A protein surface made of exposed strand edges, a proline-containing turn and charged helix residues poses an awkward chemical problem. Its polar groups are already well served by water, so a binder must replace the hydrogen bonds it displaces while finding scattered nonpolar patches to cover. Here that surface belongs to a glutathione S-transferase from Pseudomonadota, and the binder is an antibody Fv. All structures and effects on binding are a prediction model's estimates, not measurements.

Target sequence: MITFYTYPGPNSRKAQIMLEESGEAYETRTVDITKGEQFDPAYLRISPNNKIPAIVDHTPSGDVPVFETAAILIYLAEKTRRLLPAAGPGRIDVMAWLVWGTGGVGGTLPQLHHYADLPERVPGTVERFATEAVRLFNVLERRLKDREYICGDYSIADIPTFCSAAGWLGRVRELSDGKLGETPAIDRWLKAVASRPAVKRVG

Starting design: VH: QVQLVQSGAEVKKPGASVKVSCKASGYVDIFSSVHWVRQAPGQGLEWMGRISIITPYTKYAPRLQDRVTMTRDTSTSTVYMELSSLRSEDTAVYYCARGQGEEPMAYWGQGTTVTVSS VL: DVVMTQSPLSLPVTLGQPASISCKSSQSLLDLLGNNLLHWFQQRPGQSPRRLIYKASNRASGVPDRFSGSGSGTDFTLKISRVEAEDVGVYYCMQSFYEPLTFGQGTRLEIK

Predicted complex (target, then binder):
């Protein structure tokens, strides 16, 4: 049984899709970040970075706390032997694209969102982050031209980048003044991932 | 170095409840679980359930789940096991056992004798 | 429930001689990560159980090296290379792969 600590948001969606893909039984517990609950001492022992999401896997040997979206995905993939190769170059390929999606894409898009939504624009900020977002989505478009999923087969590398692209692809086009062109490979891939039962259950 | 100290022996009548405490001293892993295991006179060991320290999670043996409740008080490093609707068959020594690392039952309390007799 | 079957149930041994205890599980205890979730405990007369072996073959802290565990899947063995007087007691295997956790019946080790 897994306890899933969550609050509505894009990083929580990534972890919940993986929970559904894993088939693991889980229950949700809300950590209300608008009330500062992420700073409660009991939660900090599970997630020292004071952020959601996090999980606790209640094993007979003890509780296994996991924070960071990428770590949650890796943990669940290894536990279930699903969506991550056990060894070899294919495993490293999935790990690289996972980190690219959580660190690169996941590091850039929140900054773009923040500066784009400020009441007064800070010169150079939206342009810098929009330029990097365009570069990242062009990398993704090239990767997907000859692959059904980022690493060939569906994997944990797809989940974080899917959530980011599904939420932000159109906004990046707007904020880049159309410098992000057509992305037919991403569009096909978005439809394929969105059609999965686990993704539909999360919504 | 880690010590589990349980509450003292209890004599109860059928139909009553008993609540046994288990207090940890020394350094303990807050992610460990505490198990409760009982041993009837001259018998082997029976797992009753486990409780998480850091979360409210509990898991009980199906045979006992209608009668057993486990709780924790993190401020005193103490866990409790309560067994209700006692029967003579519940006469046993009740142990708490705490995990460490990959060991589910690394440390054991001294045991608490519960005698159920009319 | 997973049934854990120990043999022998009574084991008289001469001091200094080896002892061997078998534990068989009604289901495989080998998890997807390659761990055998089978553990051994010792209960000396009048005492609480104590840790011996975890995950089939790992000696717990403070356990003398004359104790060793082996086996995989459904078949496991605890060995004592040279029995000492302090080894008298009951030995239990336990599985932690399935809930409820279950113990073997115990093996009573006695000195002849």
């Amino acid at each position: 049984m897994i306890t899933f600590y969550t609050y509505p948001g894009p990083n929580s969606r990534k972890a919940q899709i993986m929970l559904e893909e894993s088939g693991e039984a889980y229950e949700t517990r809300t950590v209300d970040i608008t009330k500062g609950e992420q700073f409660d001492p009991a939660y900090l022992r599970i997630s020292p970075n004071n952020k959601i999401p996090a999980i606790v896997d209640h094993t007979p040997s003890g509780d296994v706390p996991v924070f960071e979206t990428a770590a949650i995905l890796i943990y669940l993939a290894e536990k279930t032997r699903r969506l991550l190769p056990a060894a070899g170059p294919g495993r490293i390929d999935v790990m690289a694209w996972l980190v690219w999606g959580t660190g690169g894409v996941g590091g850039t898009l929140p900054q773009l969102h923040h500066y784009a939504d400020l009441p007064e624009r800070v010169p150079g900020t939206v342009e810098r982050f929009a330029t990097e977002a365009v570069r990242l989505f062009n990398v993704l478009e090239r990767r997907l031209k000859d692959r059904e999923y980022i690493c060939g087969d569906y994997s944990i590398a797809d989940i974080p980048t899917f959530c980011s692209a599904a939420g932000w692809l159109g906004r990046v086009r707007e904020l880049s003044d159309g410098k992000l062109g057509e992305t037919p490979a991403i569009d096909r891939w978005l439809k394929a991932v969105a059609s999965r039962p686990a993704v539909k259950r999360v919504g | 170095q880690v010590q589990l100290v349980q509450s003292g022996a209890e004599v109860k009548k059928p139909g009553a409840s008993v609540k046994v405490s288990c207090k940890a001293s020394g350094y303990v892993d807050i992610f460990s679980s505490v198990h409760w295991v009982r041993q009837a006179p001259g018998q082997g060991l029976e797992w009753m359930g486990r409780i998480s320290i850091i979360t409210p999670y509990t898991k009980y043996a199906p045979r006992l789940q209608d009668r057993v409740t486990m709780t924790r008080d993190t401020s005193t490093s103490t866990v409790y096991m309560e067994l209700s609707s006692l029967r003579s068959e519940d006469t046993a020594v009740y142990y708490c056992a705490r995990g460490q690392g990959e060991e589910p039952m690394a440390y054991w309390g001294q045991g608490t004798t519960v005698t159920v007799s009319s | 429930d997973v049934v854990m079957t120990q043999s022998p149930l009574s084991l008289p041994v001469t001091l200094g001689q080896p002892a061997s205890i078998s534990c068989k599980s009604s289901q495989s205890l080998l998890d997807l990560l390659g761990n055998n979730l089978l553990h051994w405990f010792q209960q000396r007369p009048g005492q609480s159980p104590r840790r011996l072996i975890y995950k089939a073959s790992n000696r717990a802290s403070g356990v003398p090296d004359r104790f060793s565990g082996s086996g995989s899947g459904t078949d496991f063995t605890l060995k004592i290379s040279r029995v000492e007087a302090e080894d008298v007691g009951v030995y239990y295997c336990m599985q932690s792969f399935y809930e409820p956790l279950t113990f073997g019946q115990g093996t009573r080790l006695e000195i002849k």

Numbering is sequential along each chain, with no antibody scheme applied. Binder residues are marked VH or VL, and unmarked numbered residues belong to the target.

## VH S33Q

VH Ser33, in CDR-H1, only grazes the target's Thr59, Gly62 and Asp63. S33Q makes predicted binding no different. The glutamine hydrogen-bonds to the Thr59 backbone and to Asp63, and lies against Gly62 and Asp63. These bonds may only repay the cost of dehydrating and ordering a flexible side chain. Serine stays.

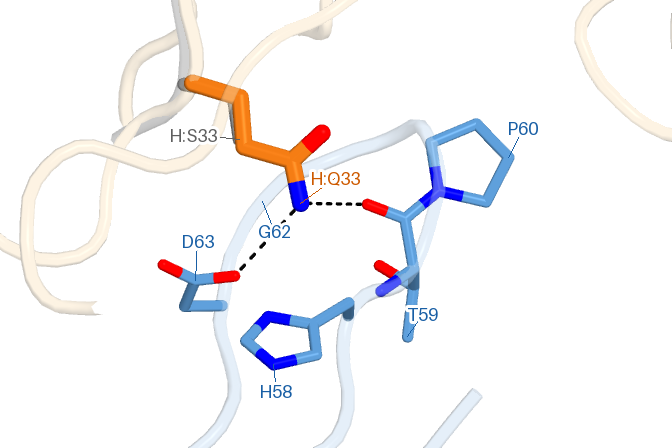
VH S33Q near His58, Thr59, Pro60, Gly62 and Asp63, with the old side chain gray, the new one orange and target residues blue. These views use one predicted model apiece and draw its polar contacts as dashes; the text follows the consensus of the predictions, so the two can differ.

## VL S96N

VL Ser96, in CDR-L3, makes slight contact with Pro60 in the target's turn. Owing to S96N, the modelled complex weakens. Asparagine gains a hydrogen bond to Ser61, but Pro60 loses its backbone bond to VH His35 and its packing with VH Arg50 and VL Leu101. The larger residue probably disturbs how both chains fit around the turn, and it is not kept.

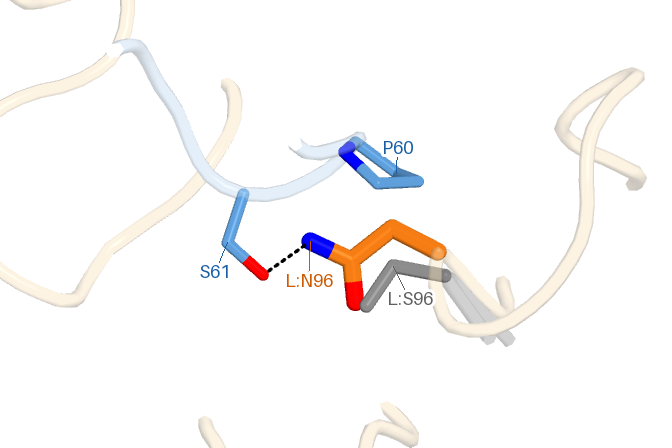
VL S96N beside target Pro60 and Ser61.

## VH T55Q

VH Thr55, in CDR-H2, rests against the strand residues Val56 and His58. Against the running best, the T55Q variant loses on predicted affinity. The glutamine cannot be placed reliably, so any explanation is tentative: a compact, branched side chain may suit this strand better than a long one. Threonine stays.

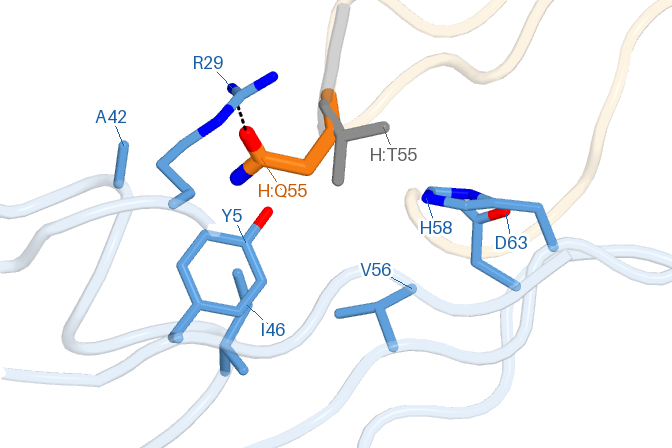
VH T55Q with surrounding target residues, including Ile46, Val56, His58 and Asp63.

## VH Y57S

VH Tyr57, also in CDR-H2, lies against Met1 and His58. Y57S makes predicted binding much weaker. The serine's position is uncertain, but so small a residue is unlikely to replace the broad face that a ring offers to methionine and histidine. The starting design remains the running best.

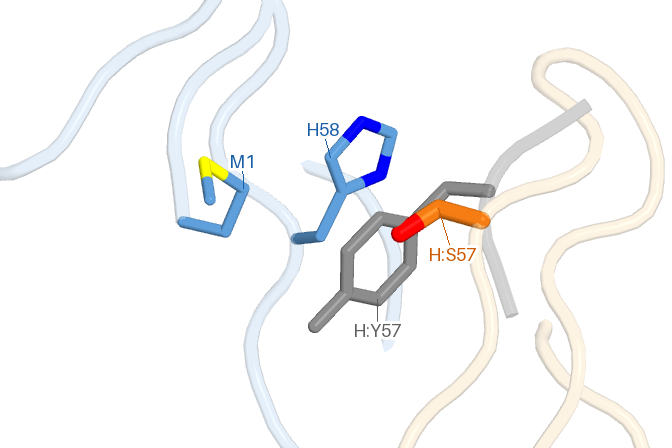
VH Y57S beside target Met1 and His58.

## VL L32S

VL Leu32, in CDR-L1, contacts Thr80 and Arg81, and its backbone hydrogen-bonds to Arg81. Owing to L32S, the complex is predicted to strengthen. Serine keeps both interactions with Arg81 and adds a hydrogen bond to the Lys79 backbone, while VH Pro104 and VL Ser96 settle against Pro60.

Helix ends expose backbone groups that lack partners within the helix, so a small hydroxyl-bearing residue plausibly suits this spot better than leucine. L32S is carried forward.

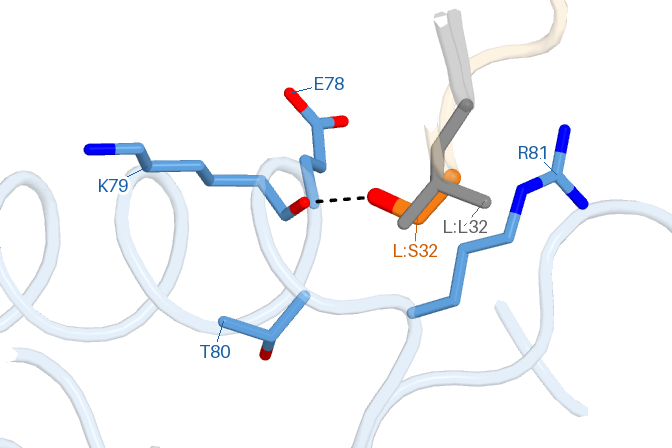
VL L32S near target Glu78, Lys79, Thr80 and Arg81.

## VH G99W

VH Gly99, in CDR-H3, just brushes Ser61. Against the running best, the G99W variant loses heavily on computed affinity. Tryptophan does cover Pro60 and Ser61, but the newly acquired Pro60 contacts disappear, and VH Thr55 leaves Val56. There is probably too little room for an indole without displacing its neighbours. Glycine stays.

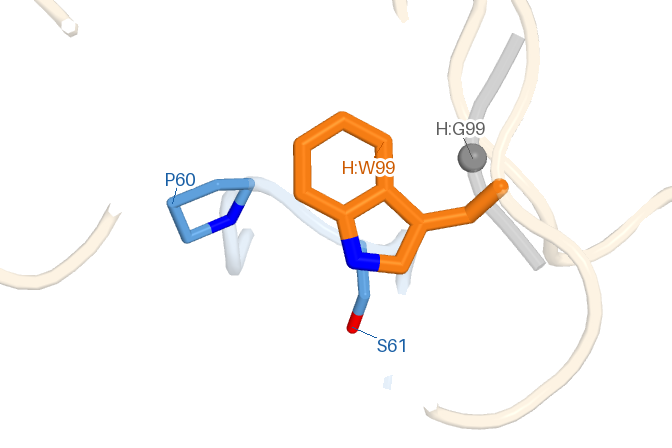
VH G99W beside target Pro60 and Ser61.

## VH Y57F

This mutation removes the hydroxyl from VH Tyr57, the partner of Met1 and His58. Y57F makes essentially no difference to predicted binding. Phenylalanine contacts the same residues, which suggests that the ring matters and the hydroxyl adds little. The running best keeps tyrosine.

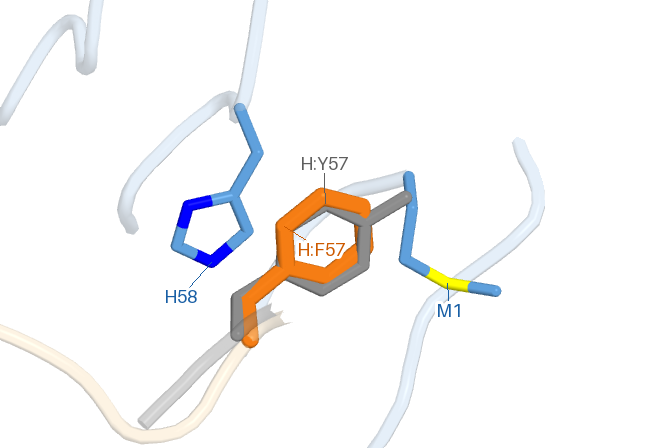
VH Y57F with target Met1 and His58.

## VH Y57T

Here the VH Tyr57 side chain beside Met1 and His58 gives way to a small, branched alcohol. Owing to Y57T, the modelled complex weakens sharply. Threonine still reaches His58 but not Met1, and new hydrogen bonds elsewhere fail to compensate. Together, serine, phenylalanine and threonine point to a need for an aromatic ring that spans both target residues. Tyrosine stays.

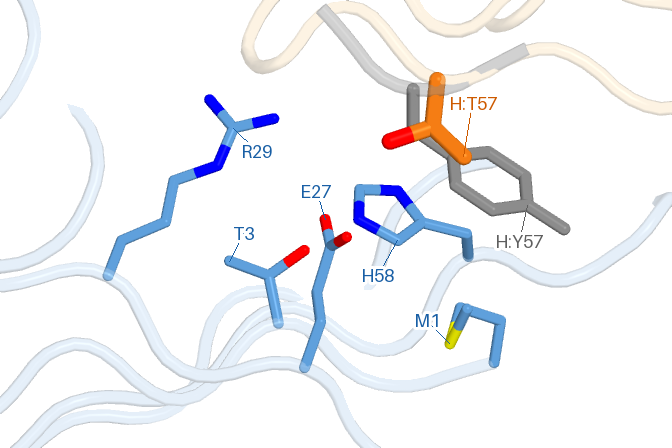
VH Y57T near target Met1, Thr3, Glu27, Arg29 and His58.

## VH E103F

VH Glu103, in CDR-H3, has only a glancing contact with Ser61. Against the running best, the E103F variant roughly ties on predicted affinity. Phenylalanine finds no lasting partner on the target. When such different side chains perform alike, the position probably contributes little to the interface. Glutamate is retained.

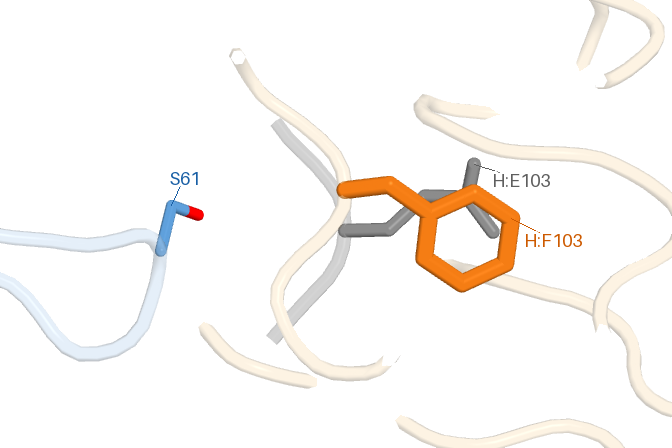
VH E103F near target Ser61.

## VL L33W

VL Leu33, in CDR-L1, leans on the helix residue Glu78. L33W makes predicted binding much stronger. Tryptophan spreads across Tyr75, Glu78 and Lys79 and hydrogen-bonds to Glu78. Next door, VL Ser32 gains a bond to the Glu78 backbone and contact with Lys79.

Even charged side chains have nonpolar stems. The indole likely succeeds by covering these and the nearby tyrosine while offering a hydrogen-bond donor that leucine lacks. L33W joins L32S in the running best.

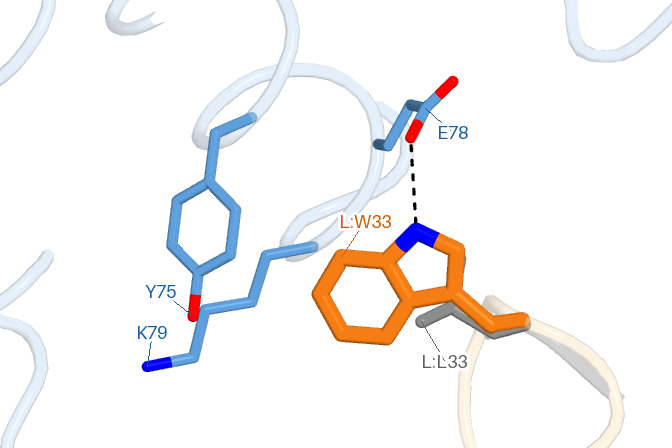
VL L33W with target Tyr75, Glu78 and Lys79, the old binder laid onto the new pose.

## VL D31W

VL Asp31, in the same loop, lightly touches Arg81. Owing to D31W, the complex is predicted to weaken greatly. Tryptophan reaches Lys79, but VL Ser32 loses its packing against Lys79 and Arg81. The ring may crowd its neighbour, and removing a negative charge near these basic residues may also hurt. Aspartate stays.

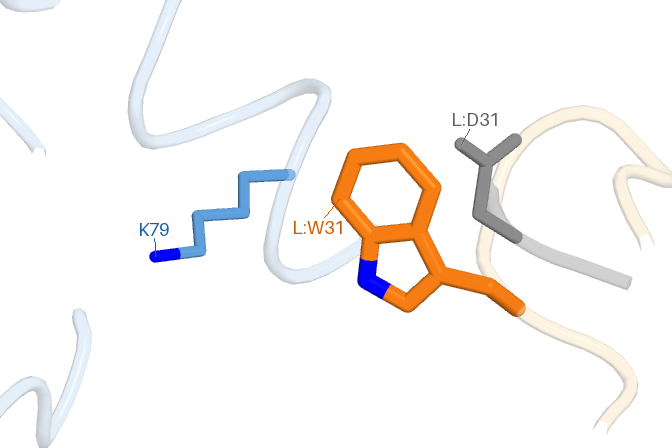
VL D31W beside target Lys79.

## VL W33R

VL Trp33 covers Tyr75, Glu78 and Lys79 and hydrogen-bonds to Glu78. Against the running best, the W33R variant loses on expected affinity. Arginine only skims these residues and Arg81, and no salt bridge to Glu78 appears. The patch seems to reward broad ring contact more than a positive charge, which Lys79 and Arg81 could repel. Tryptophan stays.

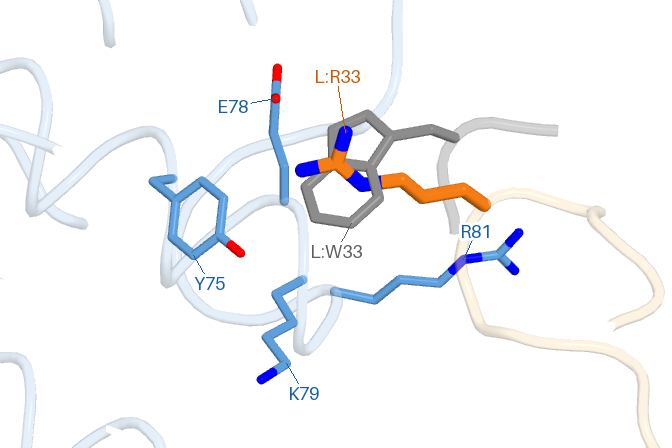
VL W33R near target Tyr75, Glu78, Lys79 and Arg81.

## VL E99D

VL Glu99, in CDR-L3, sits against Pro60. E99D makes predicted binding stronger. Aspartate keeps that contact and the same charge, and the differences lie elsewhere. VH Ile54 meets Arg45, VH Thr55 hydrogen-bonds to His58, and VH Pro104 meets Ser61. Meanwhile, VH His35 and VH Arg50 lose their bonds to the backbones of Pro60 and Thr59, respectively, and VH Ile54 leaves Asp63.

The shorter side chain may let the Fv settle differently, though this mixed exchange does not clearly explain the gain. E99D is carried forward.

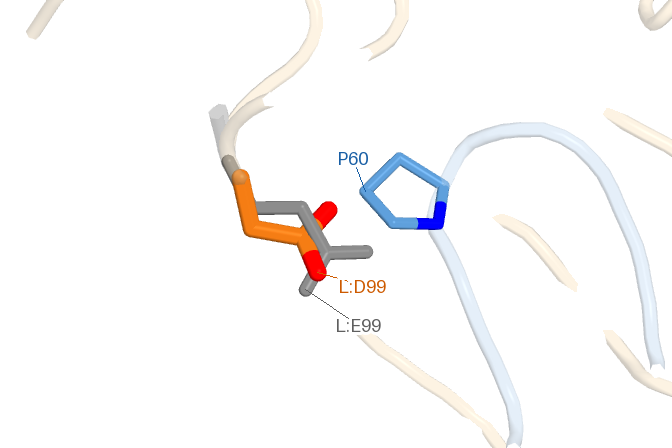
VL E99D beside target Pro60.

## VH R50D

VH Arg50, in CDR-H2, hydrogen-bonds to the His58 backbone and lies along Pro60. Owing to R50D, the modelled complex weakens severely. Aspartate makes no stable target contact, and the binder shifts position. Short and negatively charged, it can neither match arginine's reach nor donate to a backbone carbonyl, so an anchor is probably lost. Arginine stays.

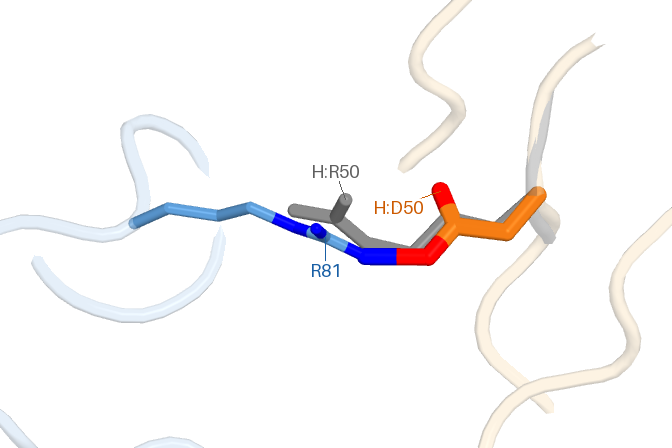
VH R50D with target Arg81, the old binder laid onto the new pose.

## What the target wants

The best design overall carries VL L32S/L33W/E99D. It is predicted to bind much more strongly than the start, with a confidently modelled interface.

Final design: VH: QVQLVQSGAEVKKPGASVKVSCKASGYVDIFSSVHWVRQAPGQGLEWMGRISIITPYTKYAPRLQDRVTMTRDTSTSTVYMELSSLRSEDTAVYYCARGQGEEPMAYWGQGTTVTVSS VL: DVVMTQSPLSLPVTLGQPASISCKSSQSLLDSWGNNLLHWFQQRPGQSPRRLIYKASNRASGVPDRFSGSGSGTDFTLKISRVEAEDVGVYYCMQSFYDPLTFGQGTRLEIK

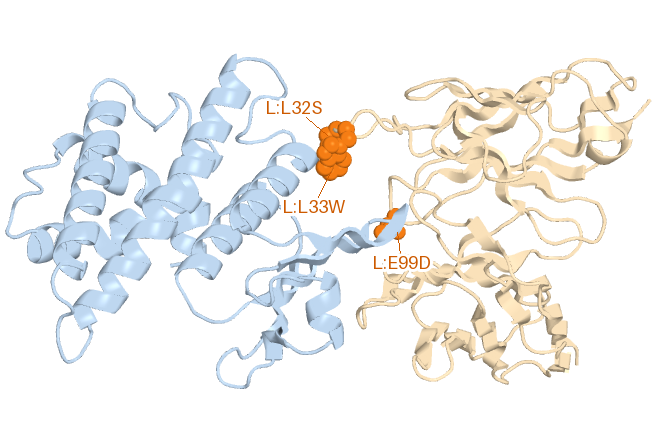
The final complex, with the target pale blue, the binder pale orange and the VL L32S/L33W/E99D side chains as orange spheres.

The predictions favor aromatic rings at two patches: tryptophan at VL 33 across Tyr75, Glu78 and Lys79, and tyrosine or phenylalanine at VH 57 across Met1 and His58. For exposed backbone, they favor hydrogen-bond donors of suitable reach, namely a short serine at VL 32 for the helix end and a long arginine at VH 50 for His58.

Around the Pro60 turn, they favor compact residues: VH Gly99, VL Ser96 and VL Asp99. VH Thr55 is likewise preferred to glutamine beside Val56 and His58. Other modelled contacts remain untested by mutation, including VH Ile30 and VH Ile54 on Arg45, VH Phe31 and VH Ser52 on Asp63, and VL Leu101 on Pro60.

The predictions disfavor added bulk at VH 99, VL 96 or VL 31, loss of either aromatic ring, and aspartate in place of VH Arg50. On this surface, a new contact has to be weighed against what it costs its neighbours.